Student: The target is an FMN-binding domain-containing protein from Sutterellaceae: MKKIIVATAAALLAVGAQAATYKDGSYTGEGKGRESVITVQVDVKGGKIADVKVVKHGETEMIIAAPIEQMIPEIVKKNGVEGVDSVGGATLSSEGIKAAVKDALSKAQ
The starting nanobody, numbered sequentially along its chain, is: DVQLVESGGGLVQPGGSLRLSCAASGRTSSIYLMGWFRQAPGKEREFIGAIFRLSGVTYYAVSEKGRFTISRDNSKNTLYLQMNSLRPEDTAVYYCAAIKEYRLSIIPETYDYWGQGTLVTVSS

Co-folded model of the target and the binder:
């Protein structure tokens, strides 16, 4: 009988570990967009993302608007950047926003 | 300055529906996000959902998903809240609110403009 290395099965047993993801607080993060560094502020309340604000950017307003409006709701819904798609036609600004949010959340330990 | 005025509140029976309106006036082009909150007596303001002015993308509180729908009419600068399958616990003052910044927030203190509120009473 081979060793029971069903780590994936053990991950299923950790269902109750999803109560709180981040430490409550306000965090800033930076990510490279197309033309600038994008700075965001992420507020965590009750262990989850409650507020995402784009504090500063040098991106073209009409280009970054779609990533802000389409991705930030998904970031809040998914409580992170995992599985959040970039917006076509604004890929670099999209990646900059995700990197900025990820950087902010790295400080919410 | 921006002014927000809610209307459409009233008394409704459990299981009923109600549509709230929020008329925006003034410098409405400066508004980035609009949202609905409610406050029951003795409780904190509760986020219901929000809509981005430009794209019309919406975000709802998890607890309200499926019963409440936010929409807008940009030609009239009016935000709507359609409430279906109403319950007594939905009784509250309903507020329209708006943010000028590039932001999505469920936190009431981040909202720049507020209406005066409209009362919804759900009672048999």
């Amino acid at each position: 009988m081979k060793k029971i290395i069903v780590a994936t099965a053990a991950a299923l047993l950790a269902v109750g570990a999803q109560a709180a993801t981040y430490k409550d607080g306000s965090y800033t993060g930076e990510g490279k967009g197309r033309e600038s560094v994008i700075t965001v502020q992420v507020d965590v309340k009750g262990g989850k993302i409650a507020d995402v604000k784009v504090v500063k950017h040098g991106e073209t307003e009409m280009i970054i608007a779609a990533p802000i409006e389409q991705m930030i709701p998904e970031i809040v819904k998914k409580n992170g950047v995992e599985g959040v798609d970039s917006v076509g036609g604004a890929t670099l600004s999209s990646e900059g926003i995700k990197a900025a949010v990820k950087d902010a959340l790295s400080k919410a330990q | 300055d921006v002014q927000l005025v809610e209307s459409g509140g009233g008394l409704v029976q459990p299981g009923g529906s109600l549509r709230l309106s929020c008329a925006a006036s003034g410098r409405t082009s400066s508004i980035y996000l609009m949202g609905w909150f409610r406050q029951a007596p003795g409780k904190e303001r509760e986020f219901i959902g929000a809509i981005f002015r430009l794209s019309g993308v919406t975000y709802y509180a998890v607890s309200e998903k499926g019963r409440f729908t936010i929409s807008r009419d940009n030609s009239k600068n009016t935000l709507y809240l359609q409430m279906n399958s109403l319950r007594p616990e939905d009784t509250a003052v309903y507020y329209c609110a708006a943010i000028k910044e590039y932001r999505l927030s469920i936190i009431p203190e981040t909202y720049d403009y507020w209406g005066q509120g409209t009362l919804v009473t759900v009672s048999s």
All structures and binding effects here are predictions, not experimental findings.

Describe how the design with binder isoleucine 106 changed to leucine binds compared with the starting sequence.

Tutor: It is predicted to bind more tightly. This CDR3 residue keeps its backbone hydrogen bond with target Ala50 but stops packing against it, while binder Ser105 gains a hydrogen bond to target Asp51. Moving the side-chain branch away from the backbone may let the loop settle better. This design becomes the parent sequence.

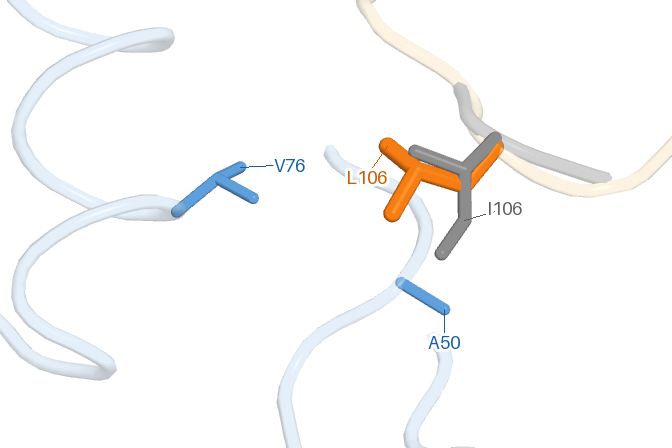
Isoleucine 106 to leucine beside target Ala50 and Val76, with the old side chain gray, the new one orange and target residues blue. Each close-up shows one of several predicted models, with close polar atoms joined by dashes; the discussion ignores those that don't recur across predictions.

Student: Should arginine 103 to glutamate be adopted or avoided?

Tutor: Avoided, as predicted binding drops sharply. Arg103 in CDR3 forms a salt bridge with target Asp51 and lies against target Lys53, despite their shared charge. The variant cannot be placed reliably on the target. Glutamate might suit the lysine, but it probably turns attraction to Asp51 into repulsion. Arg103 stays.

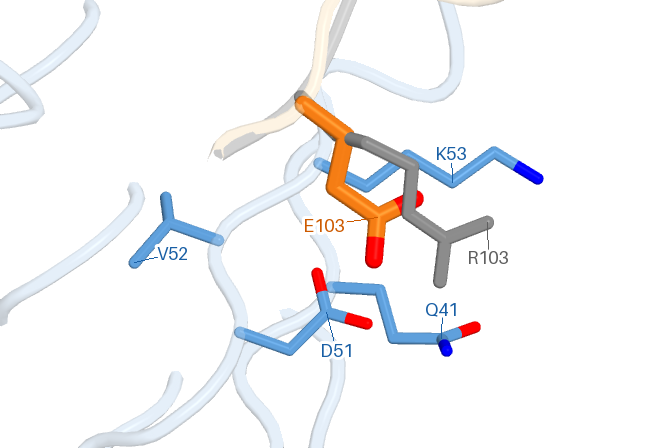
Arginine 103 to glutamate, overlaid on the parent's pose near target Asp51 and Lys53.

Student: Tell me if leucine 54 to arginine compromises binding.

Tutor: It doesn't; it strengthens predicted binding. Leu54 in CDR2 only grazes Glu69 on a target helix, whereas arginine rests against it and forms a salt bridge, although binder Ser55 loses its packing there. A long, positive side chain plausibly suits this acidic spot better than a hydrophobic one. Arg54 joins the parent sequence.

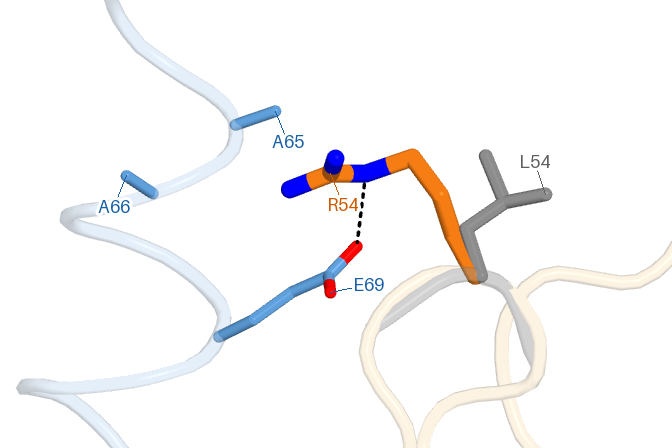
Leucine 54 to arginine, with target Ala65, Ala66 and Glu69.

Student: Is the tyrosine 59 to tryptophan design a stronger binder than the parent sequence?

Tutor: No, it is predicted to be much weaker. Tyr59 in CDR2 lies across the target's helical Pro73, Val76 and Lys77. Tryptophan keeps the first two contacts and loses the third. Its larger ring system may fit this surface poorly, or the tyrosine hydroxyl may matter, so the lost contact need not be the cause. Tyr59 stays.

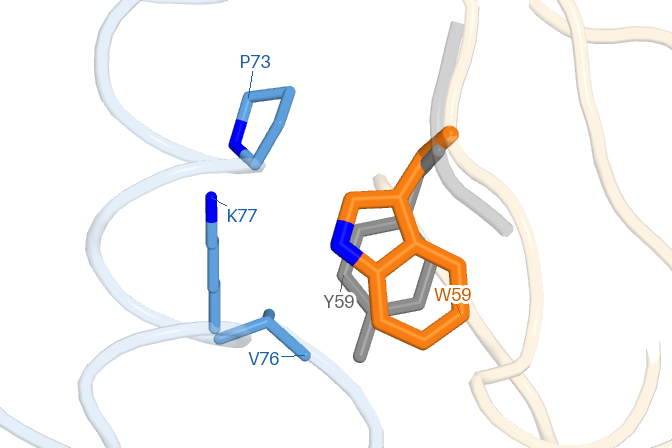
Tyrosine 59 to tryptophan, with target Pro73, Val76 and Lys77.

Student: Could you say whether threonine 110 to histidine is a favourable mutation for binding?

Tutor: It is predicted to be neutral. Thr110 in CDR3 hardly reaches target Asp51, while histidine packs against it and hydrogen bonds to both it and target Asp43. Meanwhile, binder Arg54 loses its packing on target Glu69. The new bonds may only repay the cost of displacing water from these polar groups. The parent sequence is unchanged.

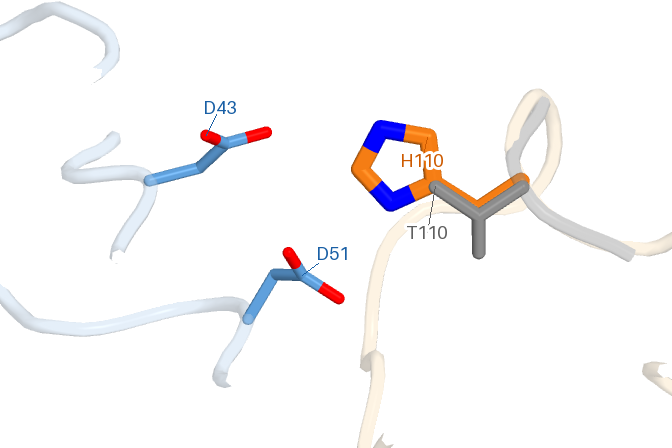
Threonine 110 to histidine, with target Asp43 and Asp51.

Student: Would the nanobody bind better or worse after serine 105 to tyrosine?

Tutor: Far worse, according to the prediction. Ser105 sits against target Asp51, between two CDR3 residues whose backbones pair with a target strand. No dependable pose emerges for tyrosine, so its contacts are unknown, but a bulky ring could crowd that pairing apart. Serine is retained.

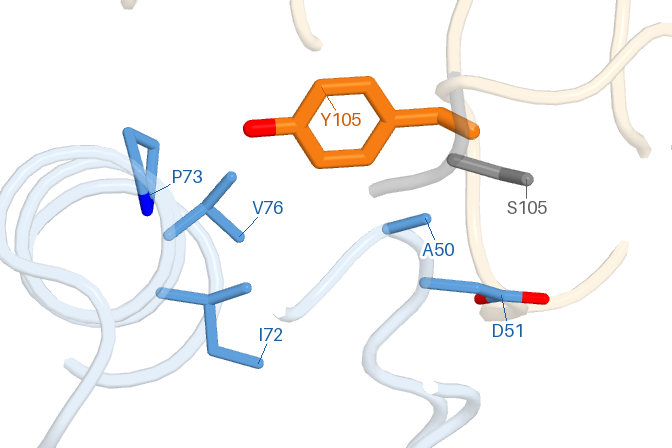
Serine 105 to tyrosine, overlaid on the parent's pose near target Ala50, Asp51 and Ile72.

Student: Describe how the glutamate 101 to tyrosine design binds compared with the parent sequence.

Tutor: It is expected to bind much more weakly. Glu101 in CDR3 packs against target Lys53 and forms a salt bridge with it. The variant's placement is uncertain, but a neutral ring cannot supply that charge pair, which may also help binder Arg103 tolerate the nearby lysine. Glu101 stays.

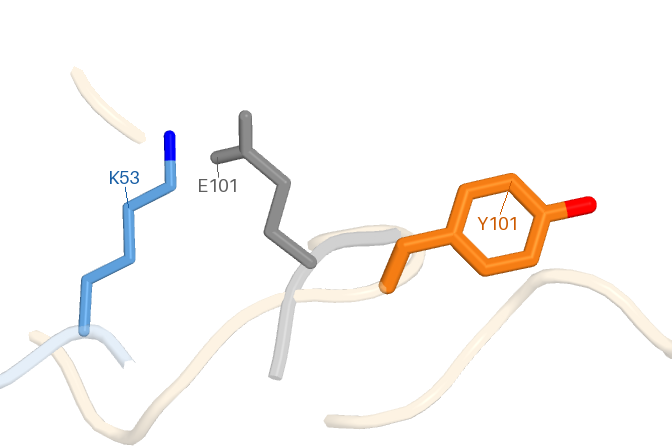
Glutamate 101 to tyrosine, overlaid on the parent's pose beside target Lys53.

Student: Should valine 57 to arginine, together with arginine 103 to serine, be adopted or avoided?

Tutor: Avoided, since computed binding falls steeply. In the parent, Val57 of CDR2 brushes target Glu69, Gln70 and Pro73, and binder Arg103 pairs with target Asp51. The variant has no trustworthy pose. Losing that salt bridge would fit the earlier result at 103, but either mutation could contribute, and neither is kept.

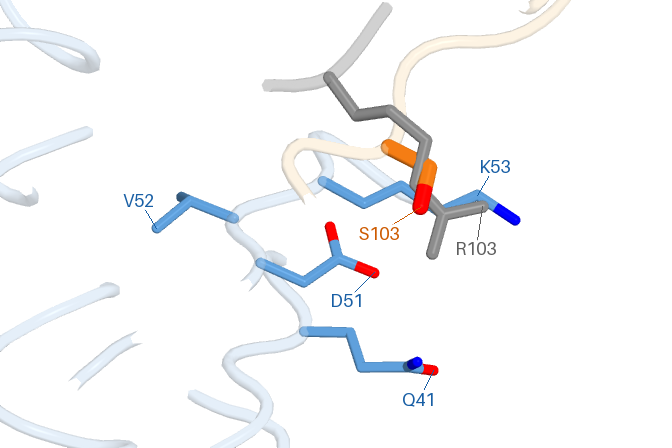
Arginine 103 to serine, overlaid on the parent's pose near target Asp51 and Lys53.

Student: Tell me if serine 55 to phenylalanine compromises binding.

Tutor: No, modelled binding gets stronger. This CDR2 position gives up a side-chain hydrogen bond to target Glu69, keeps the backbone one, and lays its ring over target Ala65, Ala66 and Glu69. Small alanines leave room on a helix face, and covering them plausibly helps.

The neighbouring binder residues also adjust around Glu69: Arg54 and Gly56 gain backbone hydrogen bonds and Val57 gains packing, while Arg54 loses its salt bridge and packing there. Binder Tyr102 stops resting on target Ala65. Phe55 enters the parent sequence.

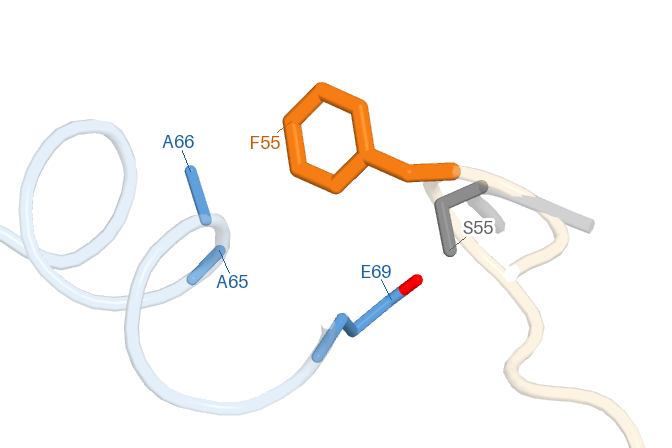
Serine 55 to phenylalanine, with target Ala65, Ala66 and Glu69.

Student: Is the design with phenylalanine 55 to isoleucine and tyrosine 59 to tryptophan a stronger binder than the parent sequence?

Tutor: No, far weaker in the prediction. Ile55 still meets target Ala66 and Glu69 but misses Ala65, and binder Ser105 gains a hydrogen bond to target Asp51. Trp59 keeps all of tyrosine's partners this time, including target Lys77, so the contacts explain little. Tryptophan was already costly alone, which leaves isoleucine's share unclear. Both mutations are dropped.

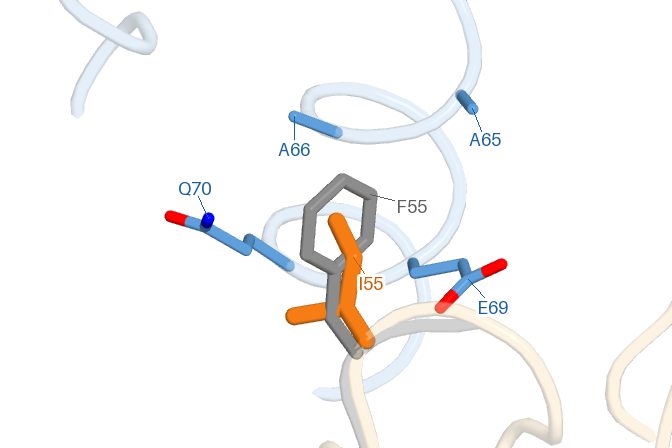
Phenylalanine 55 to isoleucine, with target Ala65, Ala66, Glu69 and Gln70.

Student: Could you say whether threonine 110 to histidine is favourable now that the binder has Phe55?

Tutor: It is again predicted to be neither favourable nor harmful. Histidine replaces a glancing contact with packing on target Asp51 and hydrogen bonds to target Asp43 and Asp51, and binder Ser105 also bonds to Asp51. Extra polar contacts need not bring a net gain. The parent sequence stands.

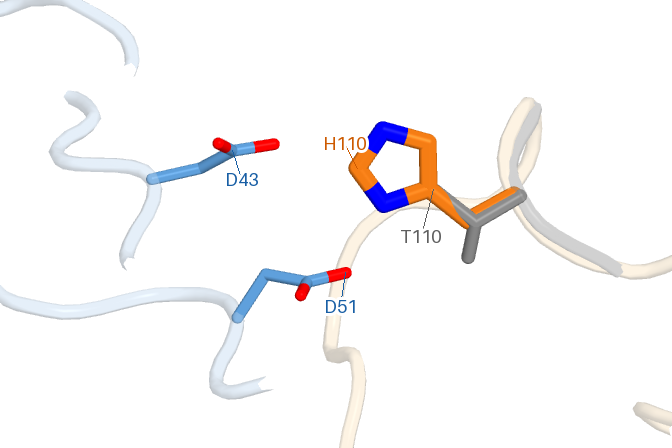
Threonine 110 to histidine, beside target Asp43 and Asp51.

Student: Would the nanobody bind better or worse after tyrosine 32 to arginine plus threonine 110 to arginine?

Tutor: Better, by prediction. Tyr32 in CDR1 leans on target Ile68, whereas Arg32 has no lasting target contact. Arg110 goes beyond threonine's light touch to form salt bridges with target Asp43 and Asp51. Binder Arg103 gains packing and Ser105 a hydrogen bond at that same Asp51, while binder Gly56 loses its bond to target Glu69. Positive charge seems suited to these aspartates, but the mutations arrive together, so neither can claim the credit. Both are carried forward.

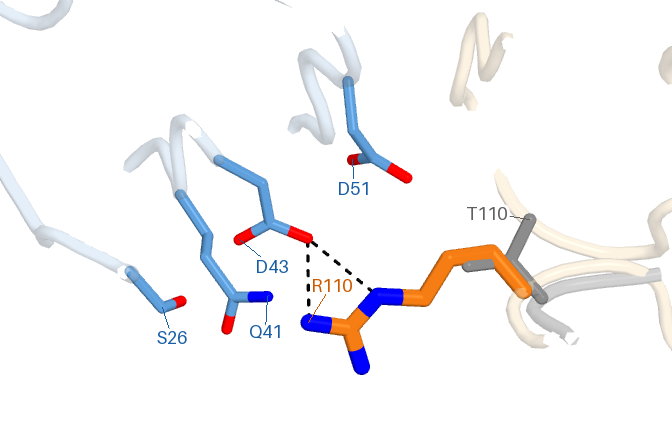
Threonine 110 to arginine, with target Gln41, Asp43 and Asp51.

Student: Describe how the design with tyrosine 59 to phenylalanine and leucine 106 to phenylalanine compares with the parent sequence.

Tutor: It is predicted to bind more weakly. Phe59 still covers target Pro73, Val76 and Lys77. Phe106 keeps the backbone bond and packing that leucine now has with target Ala50, and also reaches Val76. These contacts don't explain the decline; the missing hydroxyl or the added bulk could be responsible. Neither mutation is kept.

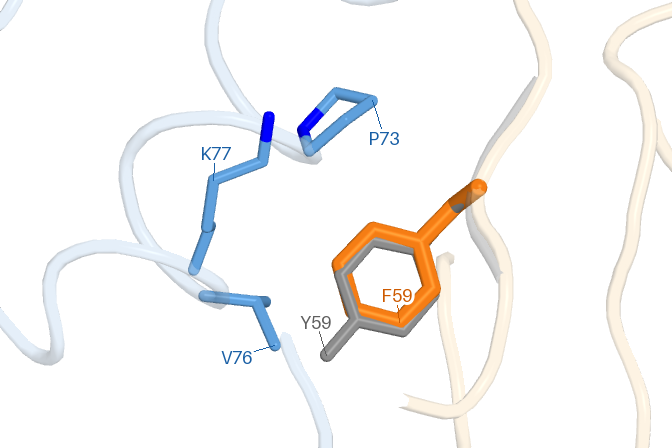
Tyrosine 59 to phenylalanine near target Pro73, Val76 and Lys77, with the parent overlaid on the new pose.

Student: Should phenylalanine 52 to histidine, with glycine 56 to tyrosine, be adopted or avoided?

Tutor: Avoided, because expected binding drops greatly. In CDR2, Phe52 packs against target Glu69 and Pro73, while Gly56 just skims Glu69. The variant finds no convincing placement. A more polar ring may pack less well, or replacing flexible glycine with tyrosine may distort the loop; this pair cannot tell us which. The parent keeps both residues.

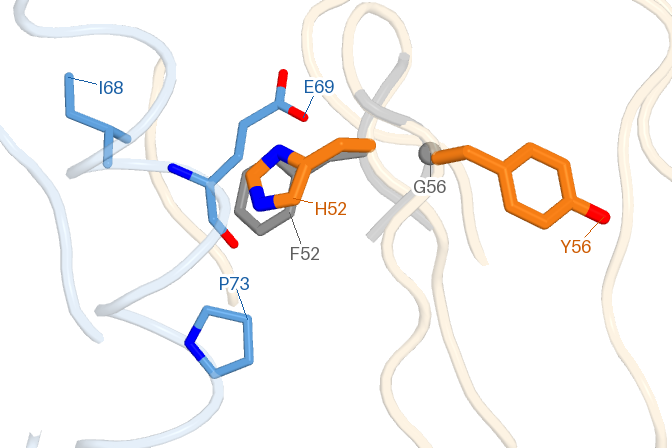
Phenylalanine 52 to histidine and glycine 56 to tyrosine, overlaid on the parent's pose near target Ile68, Glu69 and Pro73.

Student: Tell me if arginine 110 to glycine compromises binding.

Tutor: No, predicted binding is about intact. The salt bridges to target Asp43 and Asp51 vanish, leaving a faint contact with Asp51. Binder Tyr102 and Leu106 gain packing on target Val54 and Val76 respectively, and binder Ile107 loses it on target Ala50. The bridges therefore look dispensable. Arg32 may have contributed to the earlier gain, though it is untested alone. With no clear improvement, Arg110 stays.

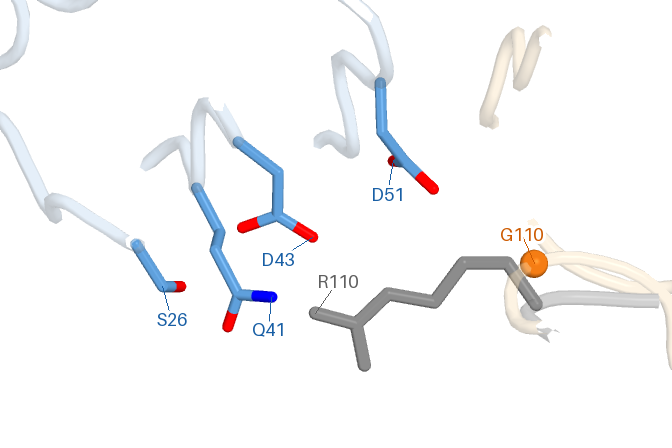
Arginine 110 to glycine, with target Gln41, Asp43 and Asp51.

Student: Is the tyrosine 102 to glutamine design a stronger binder than the parent sequence?

Tutor: No, it is modelled as roughly equivalent. Glutamine preserves this CDR3 position's backbone pairing with target Val54, its hydrogen bond to target Glu61 and its packing on target Ile68, losing only the packing on Glu61. The ring seems optional when those interactions survive. Tyr102 remains.

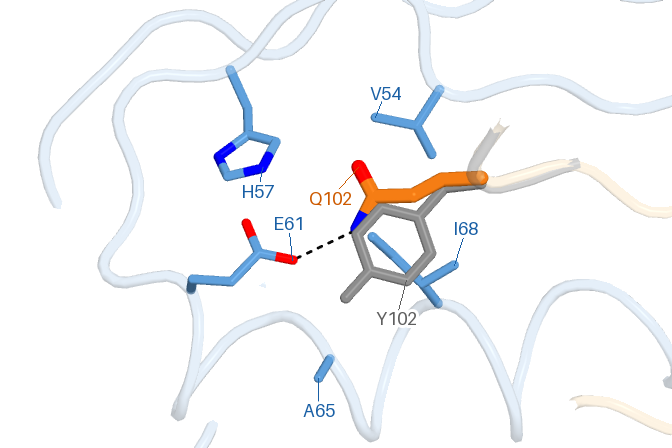
Tyrosine 102 to glutamine, with target Val54, Glu61 and Ile68.

Student: Could you say whether glycine 56 to arginine is favourable?

Tutor: The prediction is neutral. Like glycine, arginine makes only marginal contact with target Glu69, and it forms no salt bridge. Its side chain probably points into solvent. The mutation is not adopted.

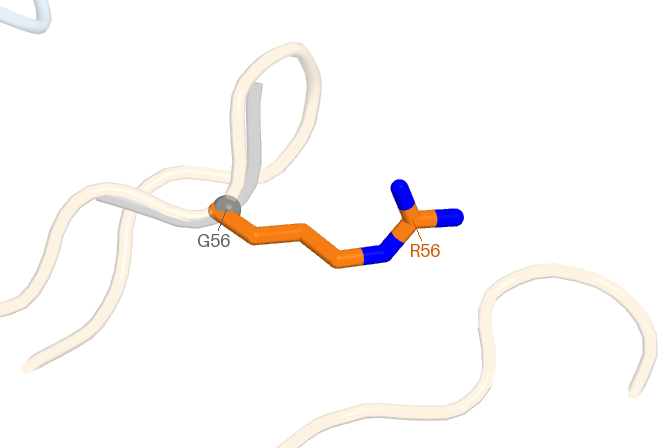
Glycine 56 to arginine, with no target residue close enough to be drawn.

Student: Which design is best overall?

Tutor: The one combining tyrosine 32 to arginine, leucine 54 to arginine, serine 55 to phenylalanine, isoleucine 106 to leucine and threonine 110 to arginine. It is predicted to bind far better than the start, with a confidently modelled interface.

Its sequence is: DVQLVESGGGLVQPGGSLRLSCAASGRTSSIRLMGWFRQAPGKEREFIGAIFRRFGVTYYAVSEKGRFTISRDNSKNTLYLQMNSLRPEDTAVYYCAAIKEYRLSLIPERYDYWGQGTLVTVSS

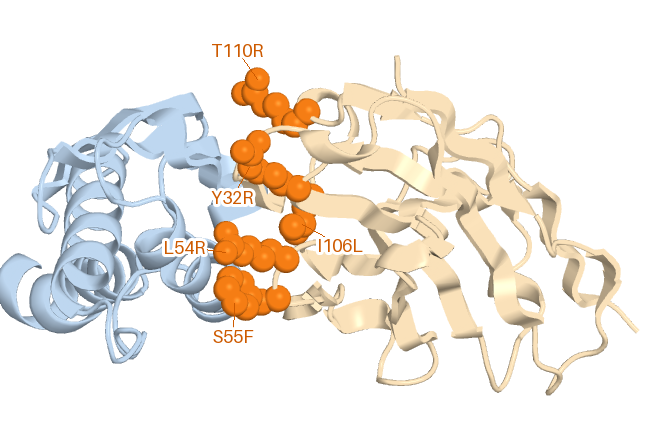
The final complex, with the target pale blue, the binder pale orange and side chains that differ from the start as orange spheres.

Student: What does this target want from a binder?

Tutor: The predictions favour a grip on both strand and helix. In CDR3, the backbones of binder 102, 104 and 106 pair with target Val54, Val52 and Ala50. Around them, the preferred binder has an acid at 101 for target Lys53, arginine at 103 for target Asp51, a small residue at 105 and leucine at 106. Binder Leu104, never varied, makes hydrophobic contact with target Ile72, Pro73 and Val76.

Along the helix, they favour CDR2 aromatics: Phe55 over target Ala65 and Ala66, Phe52 against target Glu69 and Pro73, and Tyr59 across target Pro73, Val76 and Lys77. Arginine is preferred to leucine at binder 54, although its salt bridge does not persist.

Binder positions 56, 102 and 110 tolerate some change. The predictions argue against removing the charge pairs at 101 and 103, putting a bulky ring at 105 or using tryptophan at 59.